Editing a nanobody against ParE

The target is the plasmid stabilization system protein ParE from Burkholderiales.

Target sequence: MAALQWYLSDGGPAVAARFGQAVEQATQLLASMPQLGTPSHASPTRGWPLKRFPFTLVYRVQGERLTVIAVAHQSREPGYWVGRG

Starting nanobody, numbered sequentially rather than by an antibody scheme: DVQLVESGGGLVQPGGSLRLSCAASGFTFSSSMMGWFRQAPGKEREFIGAINGNSFIIYYADSEQGRFTISRDNSKNTLYLQMNSLRPEDTAVYYCAKKRPGVSFTYSSRNYDYWGQGTLVTVSS

Predicted complex (target, then binder):
């Protein structure tokens, strides 16, 4: 969260709005087509890189529910979210 | 008038559990994205998680380790935060909040237009 908050704060309101649109559009797409994201080898999660942003949306699907576990900066160590519900 | 009222805070020992509630009124709860935030002394308000109207989309903060679960009961206009395995670092005032309508970043507190007064959670031996 700190790196994400820093990134959006530095980019100002317009960047924050575009990022929010990217996250919402990605979650709608992934809710309907959950297999599009790249599977994780460490857990039953998948990753979806956000277009034009240095972040990956990490999510899990159980039935009809989509849970966004992390919005991870692409330079972060993978798997730090293991154990999340 | 939009009103959000948190309850369920208190003193709890490390390793304990608490369930926070947020009673909502004055808006269509079942179609609104709702969030939980907390603020520890001397720190900025921190996003915990959010849940959309029908509970099919849930967001959690990166720092959350699966100890907290967000849920809602639309028949009672109530938002919940189940907190398990509590630690002294979880000591904070916990707030529920209603997200602004429209496309905006769910993790940012500035995109929430209504806030409760908060409930204090103290985790201490």

Every structure and effect described here comes from computational prediction, and none is measured.

Q: In the starting binder, Tyr107 in CDR3 rests against the target's Met1 and Val71. What does Tyr107Val do?

A: It is predicted to weaken binding, and the design has no reliable placement on ParE. Valine may be too short to reach the surface that tyrosine covers.

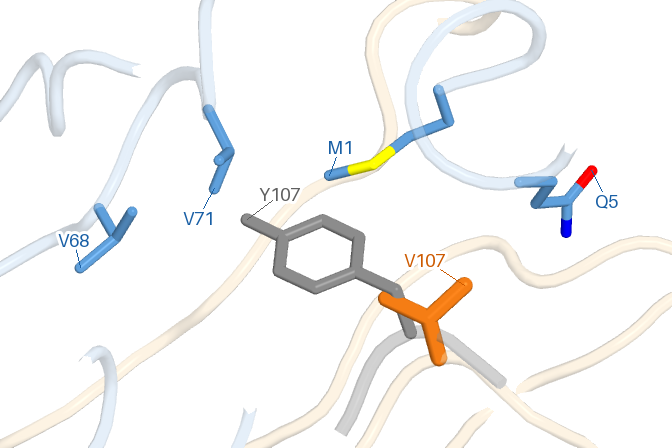
Tyr107Val, with the old side chain gray, the new one orange, and target Met1, Gln5, Val68 and Val71 blue. In every panel, a dashed line is a polar contact in that particular model; only those that persist from model to model count as bonds in the text.

Q: The binder's Ile58, in CDR2, lies against target Arg65 and shares backbone hydrogen bonds with Leu66 and Val68 on a ParE strand. How does Ile58Met fare?

A: Predicted binding weakens, and the new contacts are uncertain. Isoleucine's branched side chain favors an extended backbone, so flexible methionine may support the strand pairing less well.

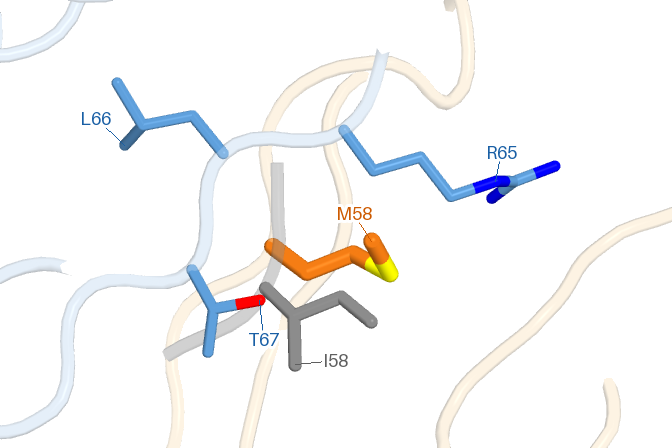
Ile58Met beside target Arg65, Leu66 and Thr67.

Q: What if Ile58Asn, at that same strand position, is combined with Val103Tyr in CDR3, where valine touches the target helix at Gln21 and Glu24?

A: The pair is predicted to weaken binding greatly, leaving no dependable pose. Asparagine may suit the strand poorly or tyrosine may crowd the helix, but their effects cannot be separated.

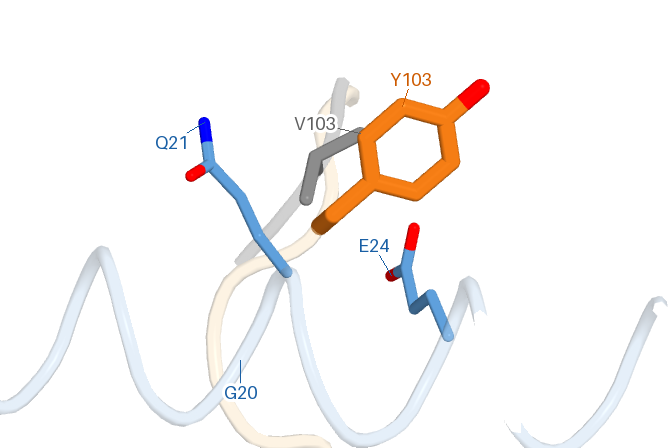
Val103Tyr laid onto the earlier design's pose, near target Gly20, Gln21 and Glu24.

Q: How does Tyr107Ile do in place of the ring that meets target Met1 and Val71?

A: It is predicted to weaken binding, with no clear bound arrangement. Like valine, isoleucine branches next to the backbone, a shape that may fit poorly here.

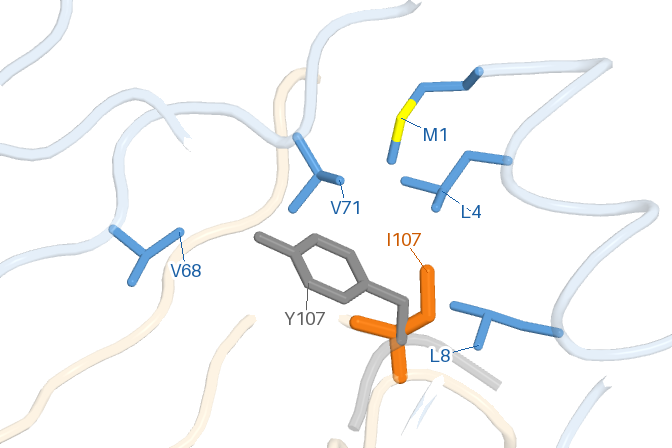
Tyr107Ile among target Met1, Leu4, Leu8, Val68 and Val71.

Q: What about Tyr107Trp, which offers those same target residues a larger ring?

A: Modelled binding weakens sharply. No trustworthy pose shows why, though the double ring may be too bulky.

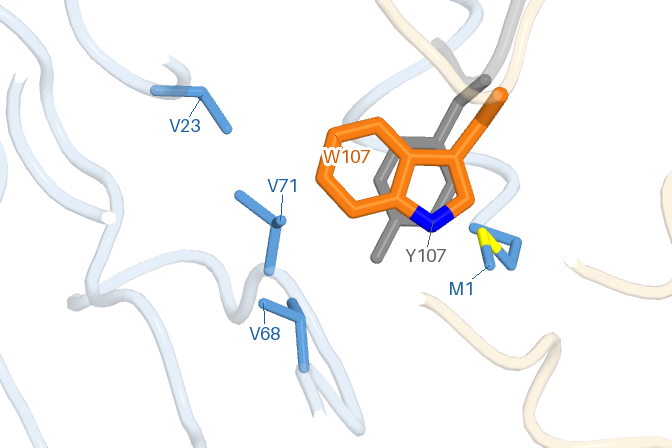
Tyr107Trp with target Met1, Val23, Val68 and Val71.

Q: Ser55 in the binder's CDR2 hydrogen-bonds to target Arg65 through its backbone. What follows from Ser55Trp?

A: The edit is predicted to weaken binding, and the design's position is unresolved. A backbone bond needs no large side chain, and tryptophan may be hard to accommodate.

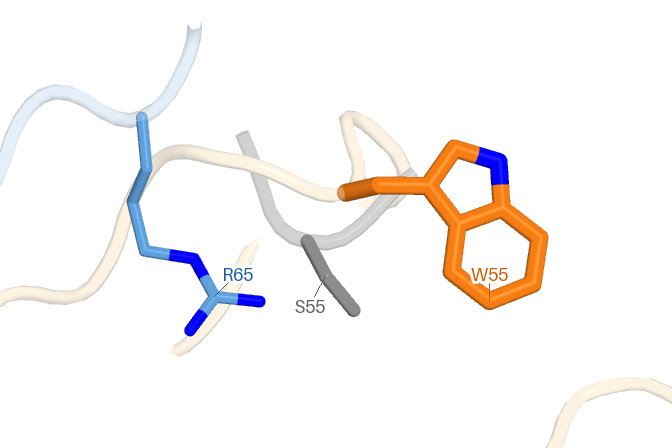
Ser55Trp laid onto the earlier design's pose, beside target Arg65.

Q: The binder's Ile57 in CDR2 only grazes target Leu66, and its Arg110 in CDR3 has no consistent partner. What do Ile57Leu and Arg110Gly do together?

A: They are predicted to weaken binding severely, and no convincing pose emerges. The sparse original contacts do not explain this. The starting design remains the current lead.

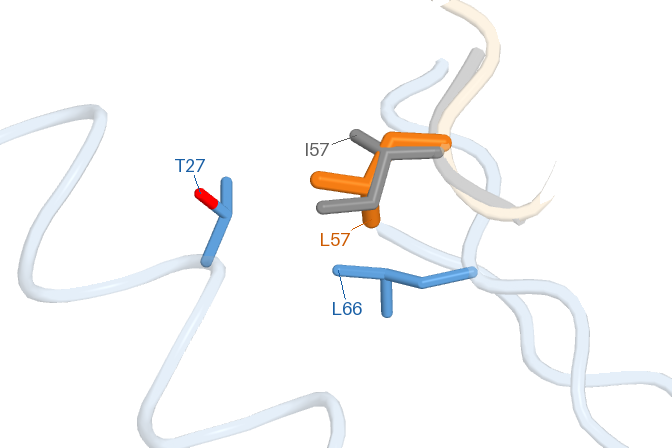
Ile57Leu laid onto the earlier design's pose, near target Thr27 and Leu66.

Q: The binder's Phe56 in CDR2 leans on target Glu64 and pairs backbones with target Leu66. In CDR3, the backbone of Ser104 hydrogen-bonds to target Glu24. What comes of Phe56Arg with Ser104Pro?

A: This design is predicted to strengthen binding and becomes the current lead. Arg56 keeps the backbone pairing and forms a salt bridge with target Glu64, while Pro104 trades the hydrogen bond for packing against target Gly20, Gln21 and Glu24. The binder's Val103 loses its helix contacts, and its Asp62 stops packing against target Met1. Charge pairing and a stiffer loop could both help, but neither edit is tested alone.

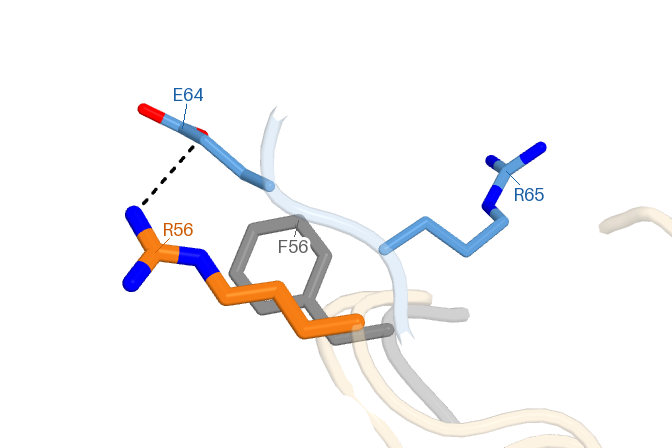
Phe56Arg beside target Glu64 and Arg65.

Q: In CDR3, Phe105 contacts target Leu8, Phe19 and Gly20, while Tyr107 meets target Met1 and Val71. What happens with Phe105Gly plus Tyr107Phe?

A: Predicted binding is about unchanged, so the current lead stays. Gly105 makes a backbone hydrogen bond to target Glu24, which Pro104 no longer rests on, and Phe107 sits against target Leu8, Val23 and Val71. The gains and losses may cancel.

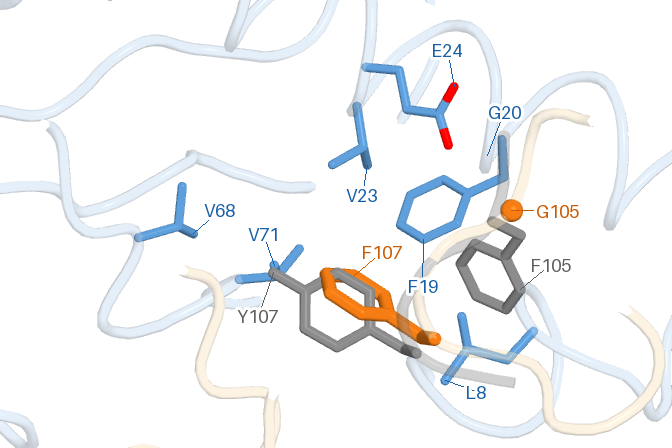
Phe105Gly and Tyr107Phe with target residues including Leu8, Phe19, Val23, Glu24 and Val71.

Q: The binder's Tyr59, in CDR2, lies against target Thr27 and Val68 and hydrogen-bonds to that threonine. What does Tyr59Arg do?

A: It is predicted to weaken binding greatly, and the design cannot be placed with confidence. A flexible, charged side chain probably substitutes poorly for a ring on this uncharged patch.

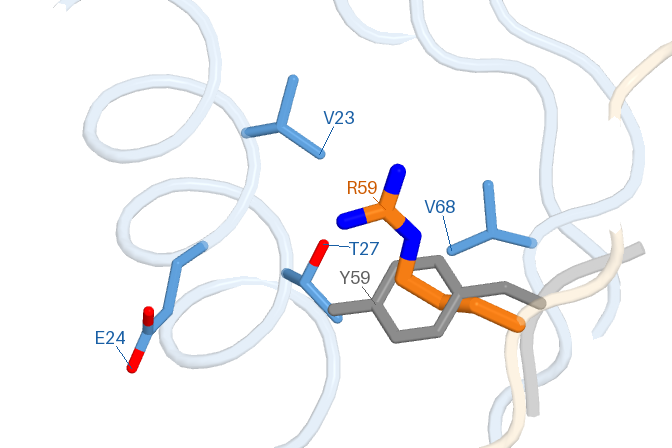
Tyr59Arg near target Val23, Glu24, Thr27 and Val68.

Q: What does Phe105Gly do alone, removing the ring that touches target Leu8, Phe19 and Gly20?

A: It is predicted to strengthen binding and joins Arg56 and Pro104 in the current lead. Gly105 merely brushes target Gly20, and Pro104 loses its packing against target Glu24, so the contacts do not explain the gain. Glycine may let the loop settle more comfortably. Comparison with the earlier paired edit suggests that, alongside Gly105, tyrosine suits position 107 better than phenylalanine.

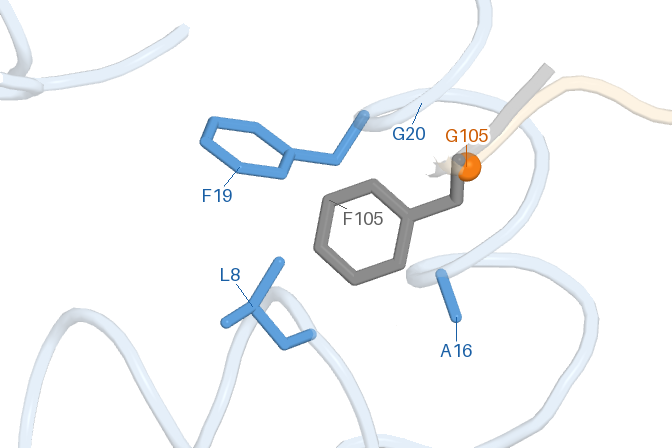
Phe105Gly with target Leu8, Ala16, Phe19 and Gly20.

Q: The binder's Ile58 now touches target Arg65 and Thr67 while pairing with the strand. How does Ile58Glu fare?

A: Predicted binding weakens, even though glutamate keeps those contacts and adds a salt bridge to target Arg65. The bridge may not repay the cost of partly burying a charge and losing a strand-favoring residue.

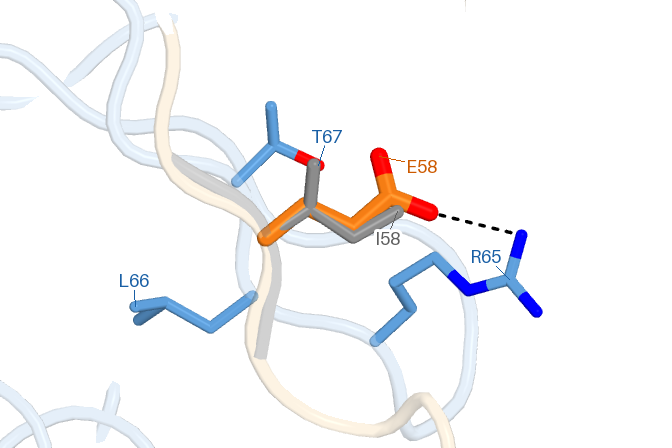
Ile58Glu beside target Arg65, Leu66 and Thr67.

Q: The binder's Arg56 forms a salt bridge with target Glu64. What is the effect of Arg56Glu?

A: The edit is predicted to weaken binding sharply. The backbone bond to target Leu66 survives, but two negative charges now sit close together and probably repel.

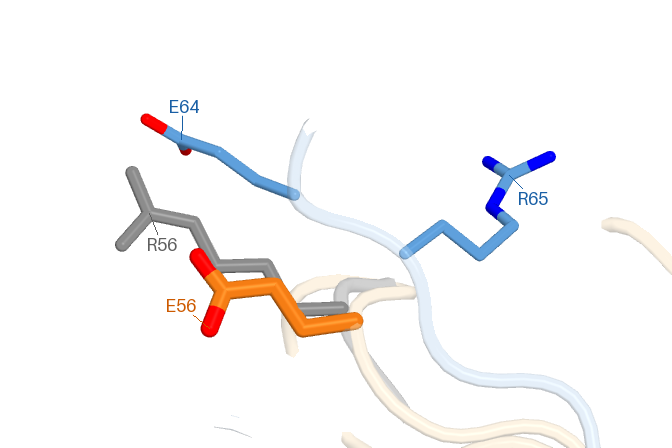
Arg56Glu beside target Glu64 and Arg65.

Q: The binder's Ser55 still bonds through its backbone to target Arg65. What about Ser55Tyr?

A: Binding is predicted to weaken. The bond persists, so the contacts offer no explanation, though the tyrosine and tryptophan results together suggest that large rings fit poorly here.

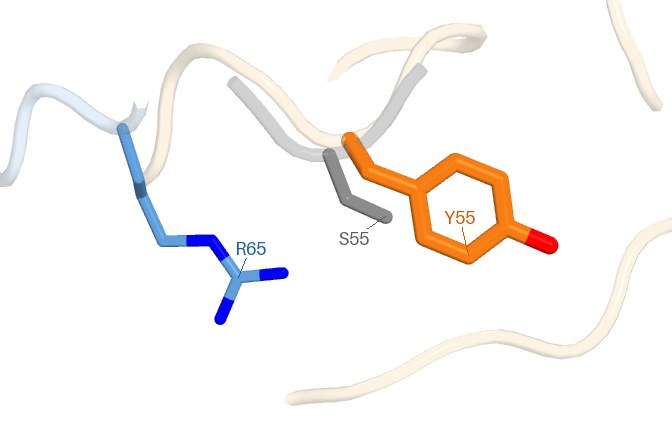
Ser55Tyr beside target Arg65.

Q: In the current lead, Tyr107 rests on target Leu8 and Val71. What does Tyr107Leu change?

A: Predicted binding holds roughly steady, and the edit is not kept. Leucine retains only target Leu8, while the binder's Pro104 regains target Glu24. Leucine branches farther out than valine or isoleucine and may fit more easily, though those edits were made in a different CDR3 sequence.

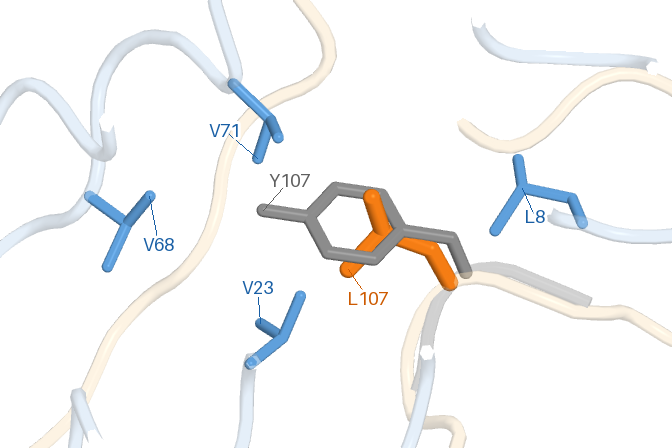
Tyr107Leu with target Leu8, Val23, Val68 and Val71.

Q: Thr106 in the binder's CDR3 makes no lasting contact with ParE. What does Thr106Pro do?

A: It is predicted to strengthen binding and is carried forward. Proline itself only skims target Val23, but the binder's Tyr59 now reaches that valine too. Target Glu24 gains packing from Pro104 and a hydrogen bond from the Gly105 backbone. Proline may hold the loop in a shape that seats these residues better.

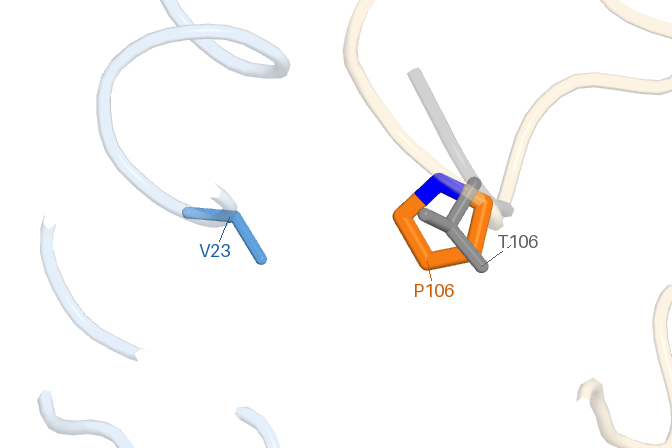
Thr106Pro near target Val23.

The best design carries Phe56Arg, Ser104Pro, Phe105Gly and Thr106Pro. Together they are predicted to strengthen binding greatly over the start, and the modelled interface is moderately confident.

Its sequence: DVQLVESGGGLVQPGGSLRLSCAASGFTFSSSMMGWFRQAPGKEREFIGAINGNSRIIYYADSEQGRFTISRDNSKNTLYLQMNSLRPEDTAVYYCAKKRPGVPGPYSSRNYDYWGQGTLVTVSS

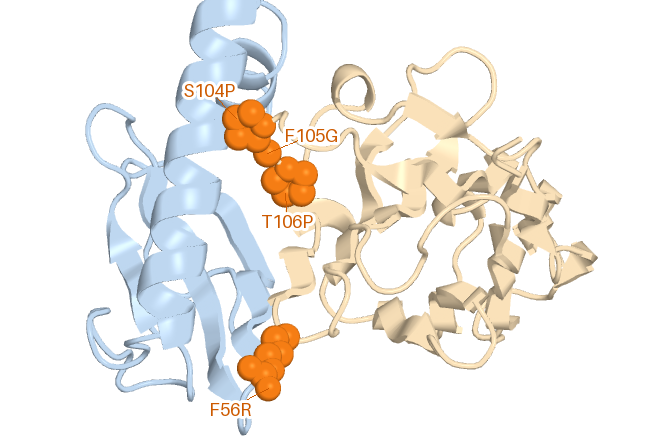
The final complex, with the target pale blue, the binder pale orange and the side chains that differ from the start as orange spheres.

The predictions favor a binder that pairs its backbone at positions 56, 58 and 60 with ParE's strand at Leu66 and Val68. Along that stretch of the binder, they favor a small serine at 55, a positive side chain at 56 facing target Glu64, isoleucine at 58, and tyrosine at 59 against target Val23, Thr27 and Val68.

Against ParE's helix, the favored CDR3 keeps the salt bridge from Lys99 to target Glu24 and has proline, glycine and proline at 104 to 106. Tyrosine at 107 covers target Leu8, Val23 and Val71, with leucine tolerated in the one setting tested. The predictions argue against large rings at 55, negative charge at 56 or 58, methionine at 58, arginine at 59, and valine, isoleucine or tryptophan at 107.